# Designing a minibinder for the acyltransferase YncA

The target is YncA, an L-amino acid N-acyltransferase from Paenibacillaceae, and the binder is a 63-residue helical miniprotein. All structures and binding effects described here are predictions, since none of these binders has been made or assayed.

Target sequence: MGHYNKIHFTDKRGRDIVLRAATSADAEQVLAYNRSIFQEAPYLLTTLEEFTITAEDERRWIEDIQQDPDSLILIAIYEGEVAGFLDFQRGHRRRIAHTGSFSINIRRDLRGGGLGTRMLQELITWATARPELEKIWLQVFATNQPAISLYESQGFVQDSLMEKQIKLENGEYVDLVGMGLLLPPKTGEENKG

Starting binder sequence: MSDELIDIFSKLSFEELRELLDFFLENREKYEKIEGFEEFLLVLRREIVSSPAYVEKRGKVNI

The site includes a target helix carrying Asp57, Arg60, Trp61 and Asp64, followed by a loop with Asp68 and Asp70. The binder's second, third and fourth helices gather here. Its first helix faces the target's His92–Arg94 loop, and its tail reaches toward Phe38 and the strand around Ser103.

Each mutant is compared with the parent sequence, meaning the best design up to that point.

## 1. Ile63Leu

It seems from the prediction that Ile63Leu, when placed in the parent sequence, is inconsequential for binding. Ile63, at the tip of the binder's tail, only grazes target Leu44. Leucine rests against target Asn105 and forms a backbone hydrogen bond with Ile104, but this brings no clear advantage, and Ile63 stays.

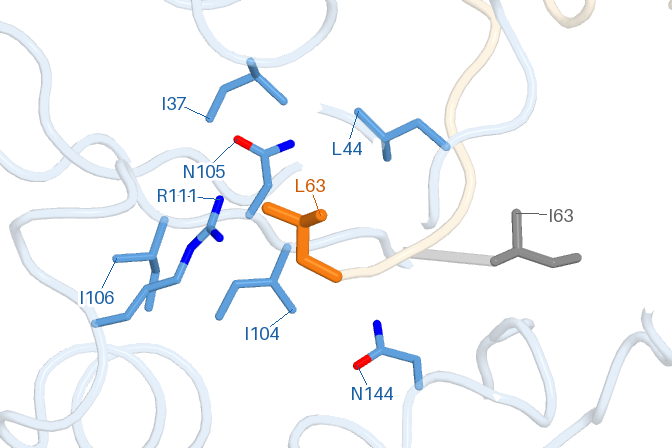
Ile63Leu near target Leu44, Ile104 and Asn105, with the old binder overlaid on the new pose (old side chain gray, new orange, target blue). Dashes in these pictures mark polar contacts in a single prediction; the text counts only contacts that most of the models share.

## 2. Arg45Tyr

After Arg45Tyr, the binder is predicted to hold the target far more loosely than the parent does. Arg45, in the third helix, lies along target Asp64 and Gln67 and forms a salt bridge with Asp64. The mutant cannot be placed reliably on the target, plausibly because tyrosine offers that carboxylate no positive charge. Arg45 is kept.

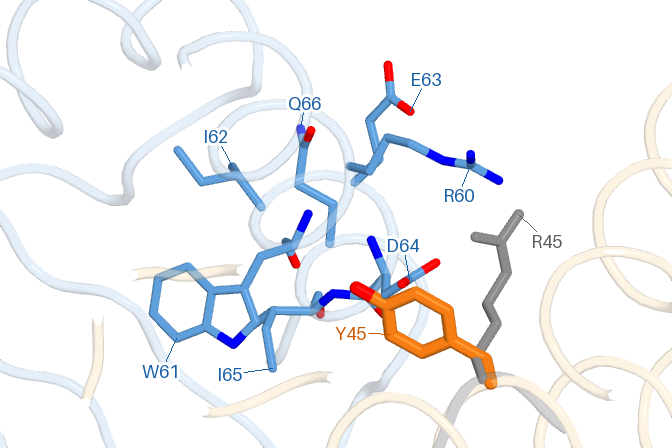
Arg45Tyr overlaid on the parent's pose, near target Arg60, Trp61 and Asp64.

## 3. Tyr54Trp

Against the target, the Tyr54Trp form is predicted to perform better than the parent. In the fourth helix, Tyr54 leans on target Trp61 and hydrogen-bonds to the backbone of target Asp57. Tryptophan gives up that bond but spreads across the target's Ile53, Asp57 and Trp61, while binder Leu42 loses touch with target Pro69. The broader ring probably covers this partly nonpolar patch more fully. Trp54 joins the parent sequence.

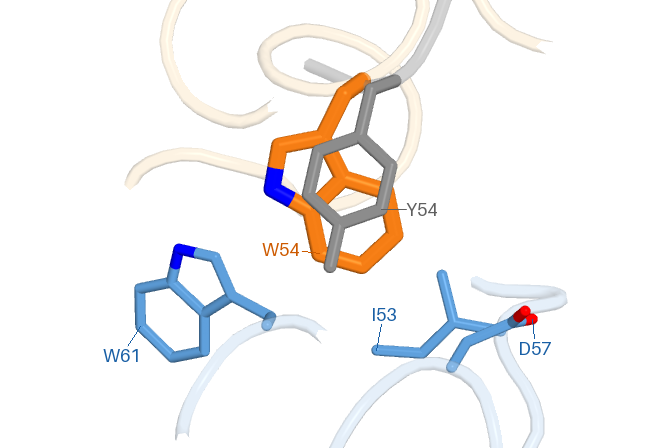
Tyr54Trp with target Ile53, Asp57 and Trp61.

## 4. Lys57Phe

Lys57Phe appears highly unfavorable to predicted binding. Binder Lys57, also in the fourth helix, lies against target Ile53, and in the starting model it paired with target Asp57. With phenylalanine, no dependable binding arrangement emerges. A rigid, uncharged ring may be a poor substitute for a flexible chain that can serve both a greasy neighbor and an acidic one. The substitution is dropped.

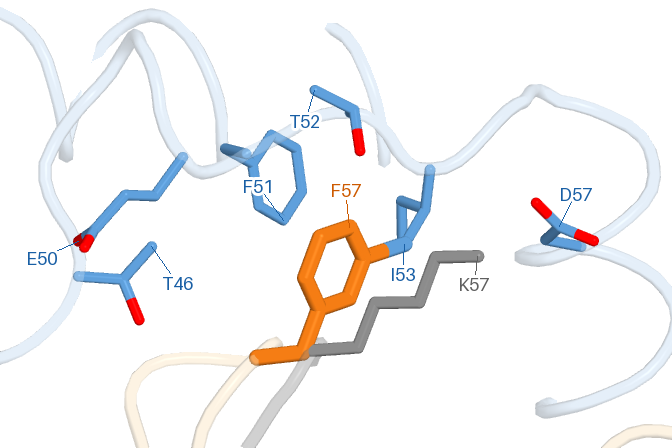
Lys57Phe with target Glu50, Phe51, Ile53 and Asp57.

## 5. Ile6Glu/Asn62Val

After Ile6Glu/Asn62Val, the modelled binder holds on about as tightly as the parent. Ile6, in the first helix, touches target His92 and Arg93, which glutamate merely brushes. In the tail, Asn62 contacts target Ser103 and hydrogen-bonds to the Gln139 backbone, whereas valine meets Val140. Binder Leu42 regains target Pro69. These shifts may be minor or may cancel, and neither substitution is retained.

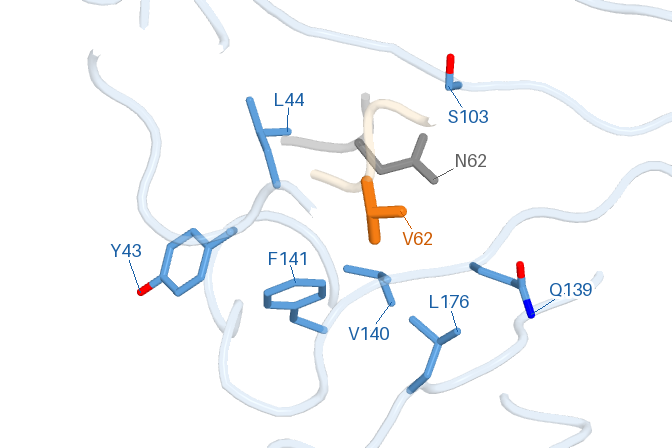
Asn62Val near target Ser103, Gln139 and Val140.

## 6. Leu21Ile/Arg46Tyr/Glu47Gly

The Leu21Ile/Arg46Tyr/Glu47Gly form performs far worse than the parent in the prediction. Binder Leu21 has only marginal contact with target Asp64. Arg46, however, forms salt bridges with the target's Asp68 and Asp70, and Glu47 engages its His92 and Arg93. The mutant has no trustworthy pose. Lost charge pairs and a helix-weakening glycine are both possible causes, and all three substitutions are discarded.

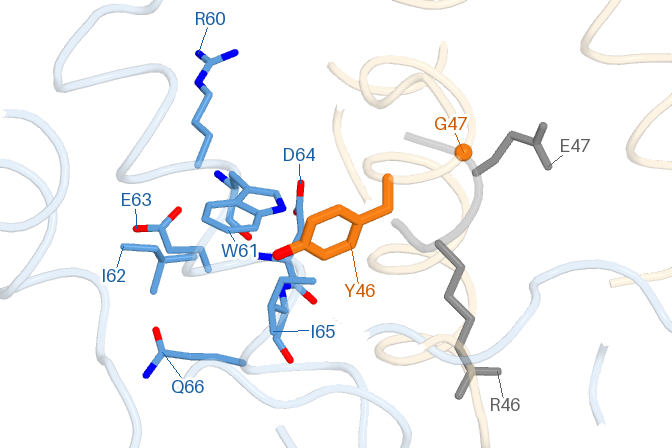
Arg46Tyr/Glu47Gly overlaid on the parent's pose, near target Trp61, Asp64 and Ile65.

## 7. Ser2Asp/Lys57Arg/Val61Leu

It seems that Ser2Asp/Lys57Arg/Val61Leu is favorable to computed binding. Binder position 2 makes no lasting target contact with either residue. Arg57 keeps lysine's contact with target Ile53 and adds a salt bridge to target Asp57. In the tail, Val61 touched the target's Phe38, Leu44 and Asn105, while Leu61 finds no settled partner in this model. The salt bridge is an attractive explanation, but it is not isolated here. All three substitutions enter the parent sequence.

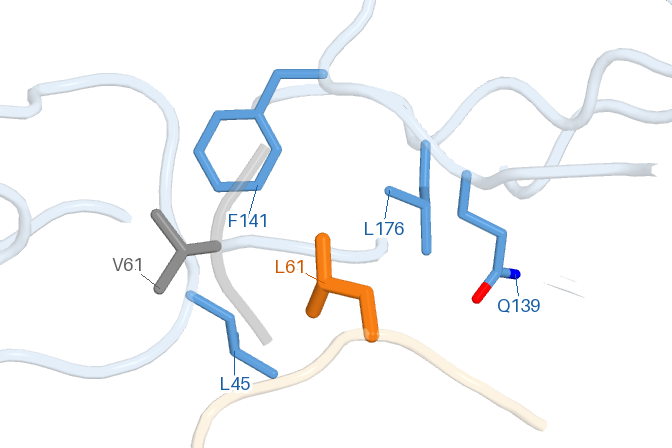
Val61Leu near target Leu45, Gln139 and Phe141, with the old binder overlaid on the new pose.

## 8. Arg58Tyr/Leu61Gly

With Arg58Tyr/Leu61Gly, the binder is expected to hold on more loosely than the parent. Arg58, in the fourth helix, rests on target Trp61 and pairs with Asp87. Tyrosine forfeits the pairing, although it hydrogen-bonds to the target's Asn34 and Glu58 and reaches Phe51 and Ile53. Binder Gly61 adds a backbone hydrogen bond to target Ser103. Elsewhere, binder Asp3 and Asp7 gain bonds to the target's His92–Arg94 loop as Glu47 and Ser50 lose contacts there. New contacts need not add up to a gain, and the parent stands.

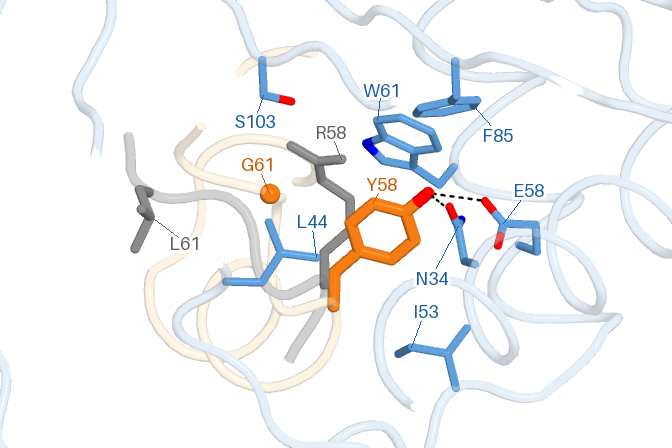
Arg58Tyr/Leu61Gly with target Asn34, Ile53, Glu58, Trp61 and Ser103.

## 9. Leu42Phe/Val49Ile/Gly59Asn

The Leu42Phe/Val49Ile/Gly59Asn form is predicted to perform far worse than the parent. Binder Val49 nestles among target Trp61, Asp64 and Ile65, but isoleucine leaves Trp61 and reaches Asp68 and Gln89. Phe42 keeps target Pro69 and loses Asp68, while Asn59 meets target Leu45 where glycine skimmed Phe38 and Thr46. Binder Arg45 and Arg46 also lose close packing against their aspartate partners, suggesting that added bulk displaces the third helix. None of these substitutions is kept.

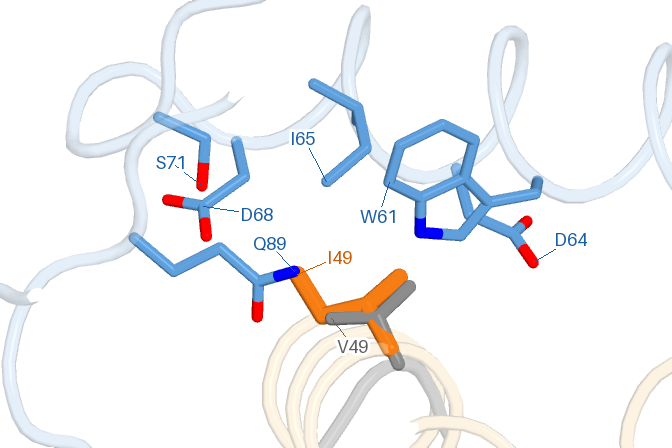
Val49Ile with target Trp61, Asp64, Ile65, Asp68 and Gln89.

## 10. Asp22Met

Asp22Met, when placed in the parent sequence, seems very unfavorable to predicted binding. Asp22, in the second helix, forms a salt bridge with target Arg60, and with methionine the binder's placement becomes uncertain. Binder Arg18 also lies close to Arg60, so the aspartate may both anchor the helix and offset repulsion between the arginines. Asp22 stays.

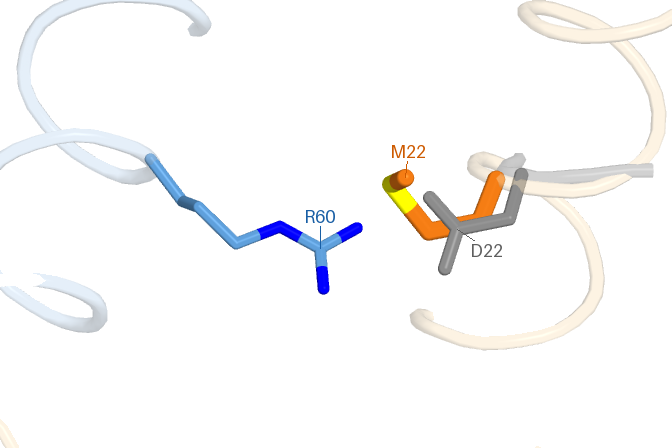
Asp22Met overlaid on the parent's pose, beside target Arg60.

## 11. Ile6Thr/Glu47Asn

After Ile6Thr/Glu47Asn, the binder is predicted to grip the target more tightly than the parent does. Thr6 keeps isoleucine's contact with target Arg93 but not His92. Asn47 gives up Glu47's hydrogen bonds to His92 and its salt bridge to Arg93, and binder Ser50 also leaves His92. In exchange, binder Met1 settles against target Arg94, while Asp3 meets Arg93 and hydrogen-bonds to the Arg94 backbone. The pair may let the binder's N-terminus sit better on this loop. Both are carried forward.

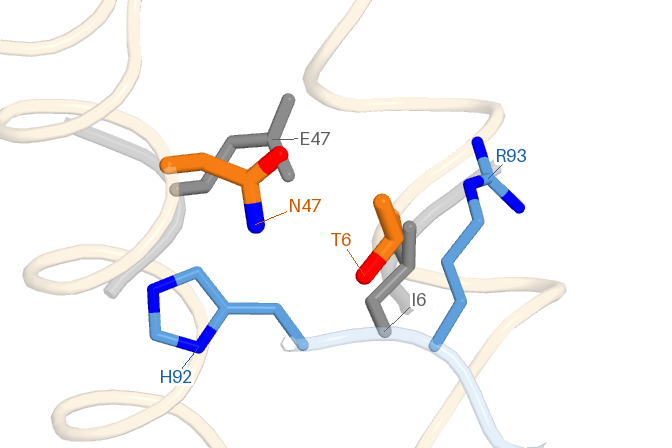
Ile6Thr/Glu47Asn with target His92 and Arg93.

## 12. Met1Gln/Val49Ile/Gly59Ala

In the computed complex, the Met1Gln/Val49Ile/Gly59Ala form performs far worse than the parent. Binder Met1 lies across the target's Arg90, His92, Arg93, Arg94 and Ala97, whereas glutamine only brushes Arg94. Ile49 keeps valine's partners this time and adds target Gln89, and Ala59 rests on target Thr46. Losing the methionine is a plausible cause, but this mutant shares Val49Ile and the loss of Gly59 with mutant 9, so those remain suspects too. The parent is unchanged.

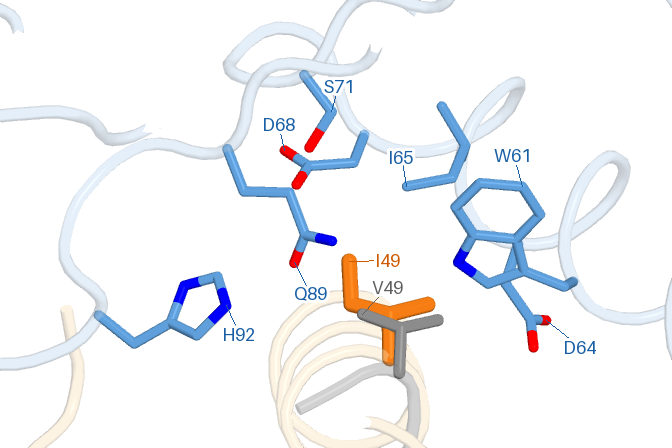
Val49Ile among target Trp61, Asp64, Ile65 and Gln89.

## 13. Asp3Glu/Lys60Arg/Leu61Trp

Asp3Glu/Lys60Arg/Leu61Trp appears unfavorable to modelled binding. Glutamate shifts binder Asp3's salt bridge from target Arg94 to Arg93, and binder Met1 loses Arg94. Binder position 60 makes only glancing contacts with either residue. In the current parent, Leu61 sits among the target's Asn34, Phe38, Phe85 and Asn105, and tryptophan there trades Asn34 for Leu44. Even a conservative lengthening at position 3 may disturb the N-terminus, though the effects cannot be separated. The mutant is set aside.

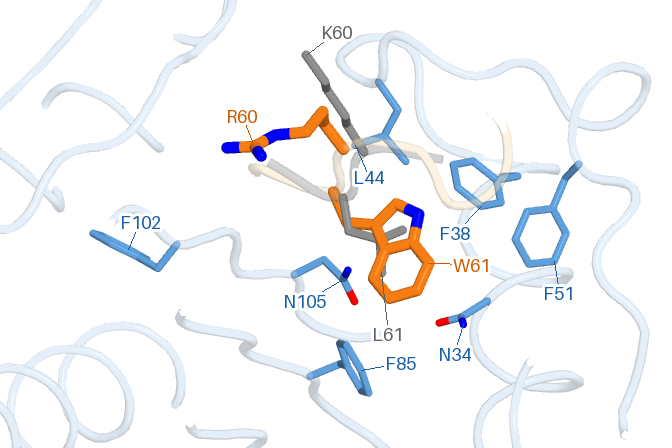
Leu61Trp and Lys60Arg near target Asn34, Phe38, Leu44, Phe85 and Asn105.

## 14. Ile48Thr

After Ile48Thr, the binder's predicted hold is much looser than the parent's. Both residues scarcely reach target Asp64, so the contacts do not explain the result. Ile48 may instead support the binder's own helical core, where a polar threonine would fit poorly. Isoleucine is retained.

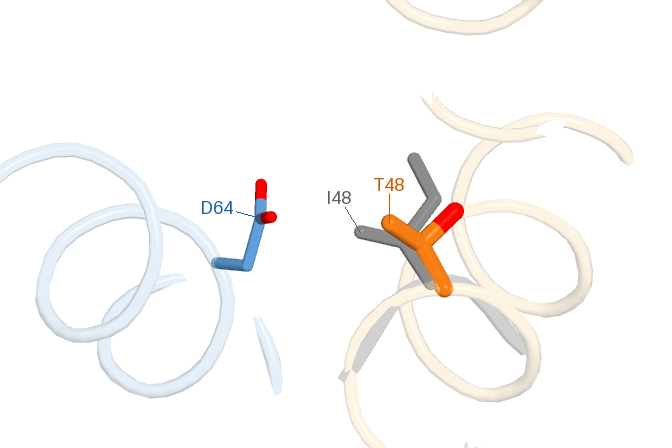
Ile48Thr beside target Asp64.

## 15. Met1Glu/Arg57Leu/Leu61His

The Met1Glu/Arg57Leu/Leu61His form is expected to perform far worse than the parent. Glu1 makes no steady contact with the loop that methionine covered, despite the target's arginines there. Binder Leu57 loses the salt bridge to target Asp57 and only skims Glu50 through Ile53. His61 leaves the target's Phe38 and Phe85 for Leu45. With separate parts of the interface disrupted together, no single substitution can be blamed, and none is kept.

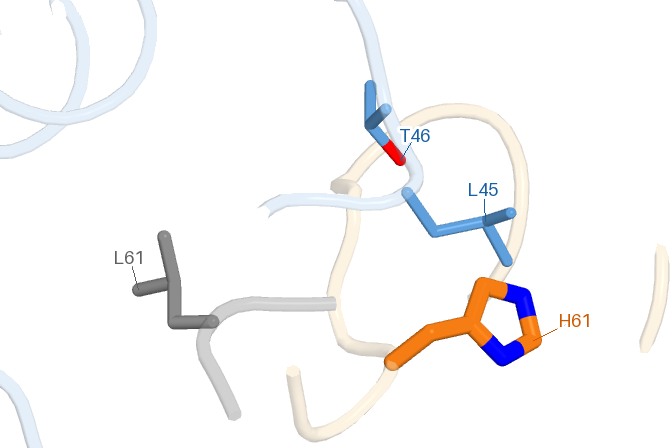
Leu61His near target Leu45 and Thr46, with the old binder overlaid on the new pose.

## 16. Arg58Gln

It seems that Arg58Gln is unfavorable to predicted binding. Glutamine preserves arginine's contact with target Trp61 and adds Ile53. Elsewhere, binder Arg18 loses its salt bridge to target Asp64, and binder Leu61 slips off target Phe38. Arginine's length and charge may help position the binder beside Trp61, a reading compatible with mutant 8. Arg58 stays.

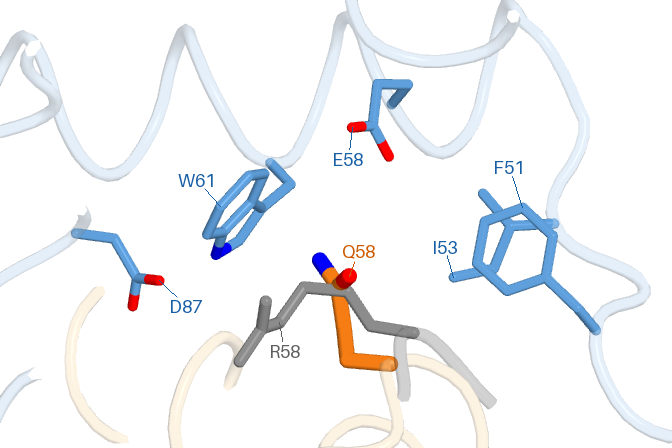
Arg58Gln with target Ile53, Glu58, Trp61 and Asp87.

## 17. Trp54Tyr

After Trp54Tyr, the modelled binder holds on more loosely than the parent. Tyrosine still touches the target's Ile53 and Trp61 but no longer covers Asp57, and binder Arg18 switches its salt bridge from target Asp64 to Asp57. This reversal of mutant 3 supports the preference for the larger ring in a different sequence background. Trp54 remains.

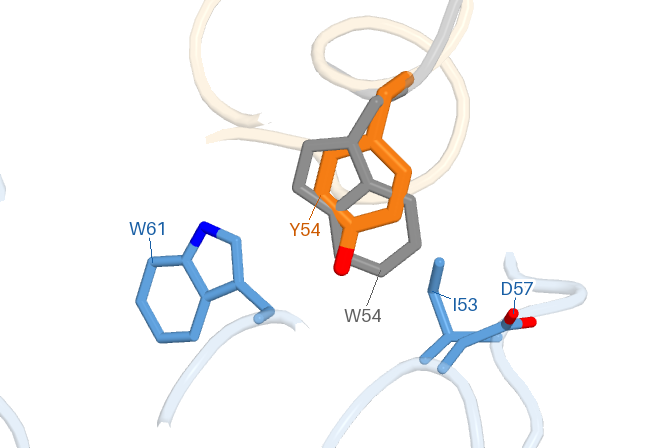
Trp54Tyr with target Ile53, Asp57 and Trp61.

## 18. Asp3Ser/Arg46Glu/Lys60Arg

Against the target, the Asp3Ser/Arg46Glu/Lys60Arg form is predicted to perform far worse than the parent. Ser3 loses aspartate's bonds to target Arg94, and binder Met1 and Thr6 lose contacts on the same loop. Glu46 replaces salt bridges to target Asp68 and Asp70 with a like charge beside Asp68. Binder Arg60 pairs with target Asp87 and hydrogen-bonds to Ser101 and Phe102, yet this apparently cannot offset the losses. The parent is kept.

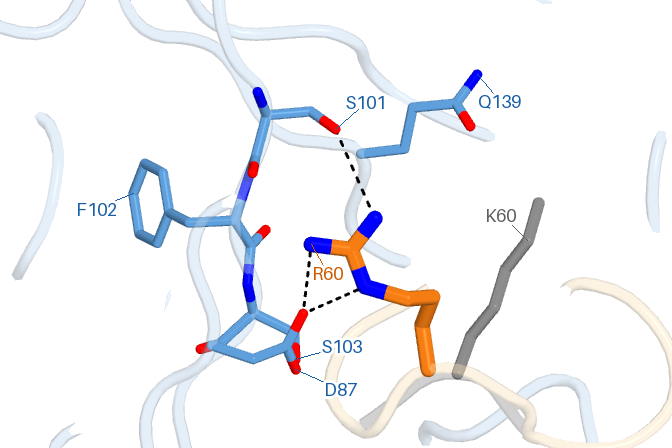
Lys60Arg with target Asp87, Ser101, Phe102 and Ser103.

## The resulting design

The best design overall is mutant 11, which carries Ser2Asp/Ile6Thr/Glu47Asn/Tyr54Trp/Lys57Arg/Val61Leu relative to the start. It is predicted to bind far better than the starting binder, and its interface is modelled with confidence.

Final binder sequence: MDDELTDIFSKLSFEELRELLDFFLENREKYEKIEGFEEFLLVLRRNIVSSPAWVERRGKLNI

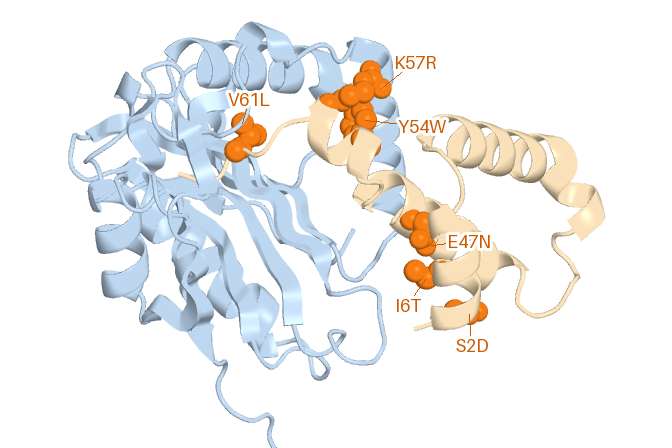
The final complex, with the target pale blue, the binder pale orange and side chains that differ from the start as orange spheres.

## What this target wants from a binder

The predictions favor matched charges along the target's helix and the loop that follows it. Binder Asp22 answers target Arg60, Arg45 answers Asp64, and Arg46 answers Asp68 and Asp70. Single substitutions support the first two, while the case for Arg46 rests on combined mutants.

Around the target's Ile53, Asp57 and Trp61, they favor a broad tryptophan at binder position 54 and long, positive side chains at 57 and 58. Val49 fits nearby, and Ile48 matters despite hardly meeting the target.

The evidence at the binder's ends is less direct. Met1 and Asp3 suit the target's His92–Arg94 loop, with Thr6 and Asn47 favored as a pair. Leu61 offers a nonpolar side chain to target Phe38 and Phe85, while positions 62 and 63 appear more tolerant.

The predictions argue against removing or reversing the paired charges at 22, 45 and 46, placing uncharged residues at 57 or 58, or making position 48 polar. More tentatively, they argue against replacing Met1 or Asp3 and against adding bulk at 49 and 59.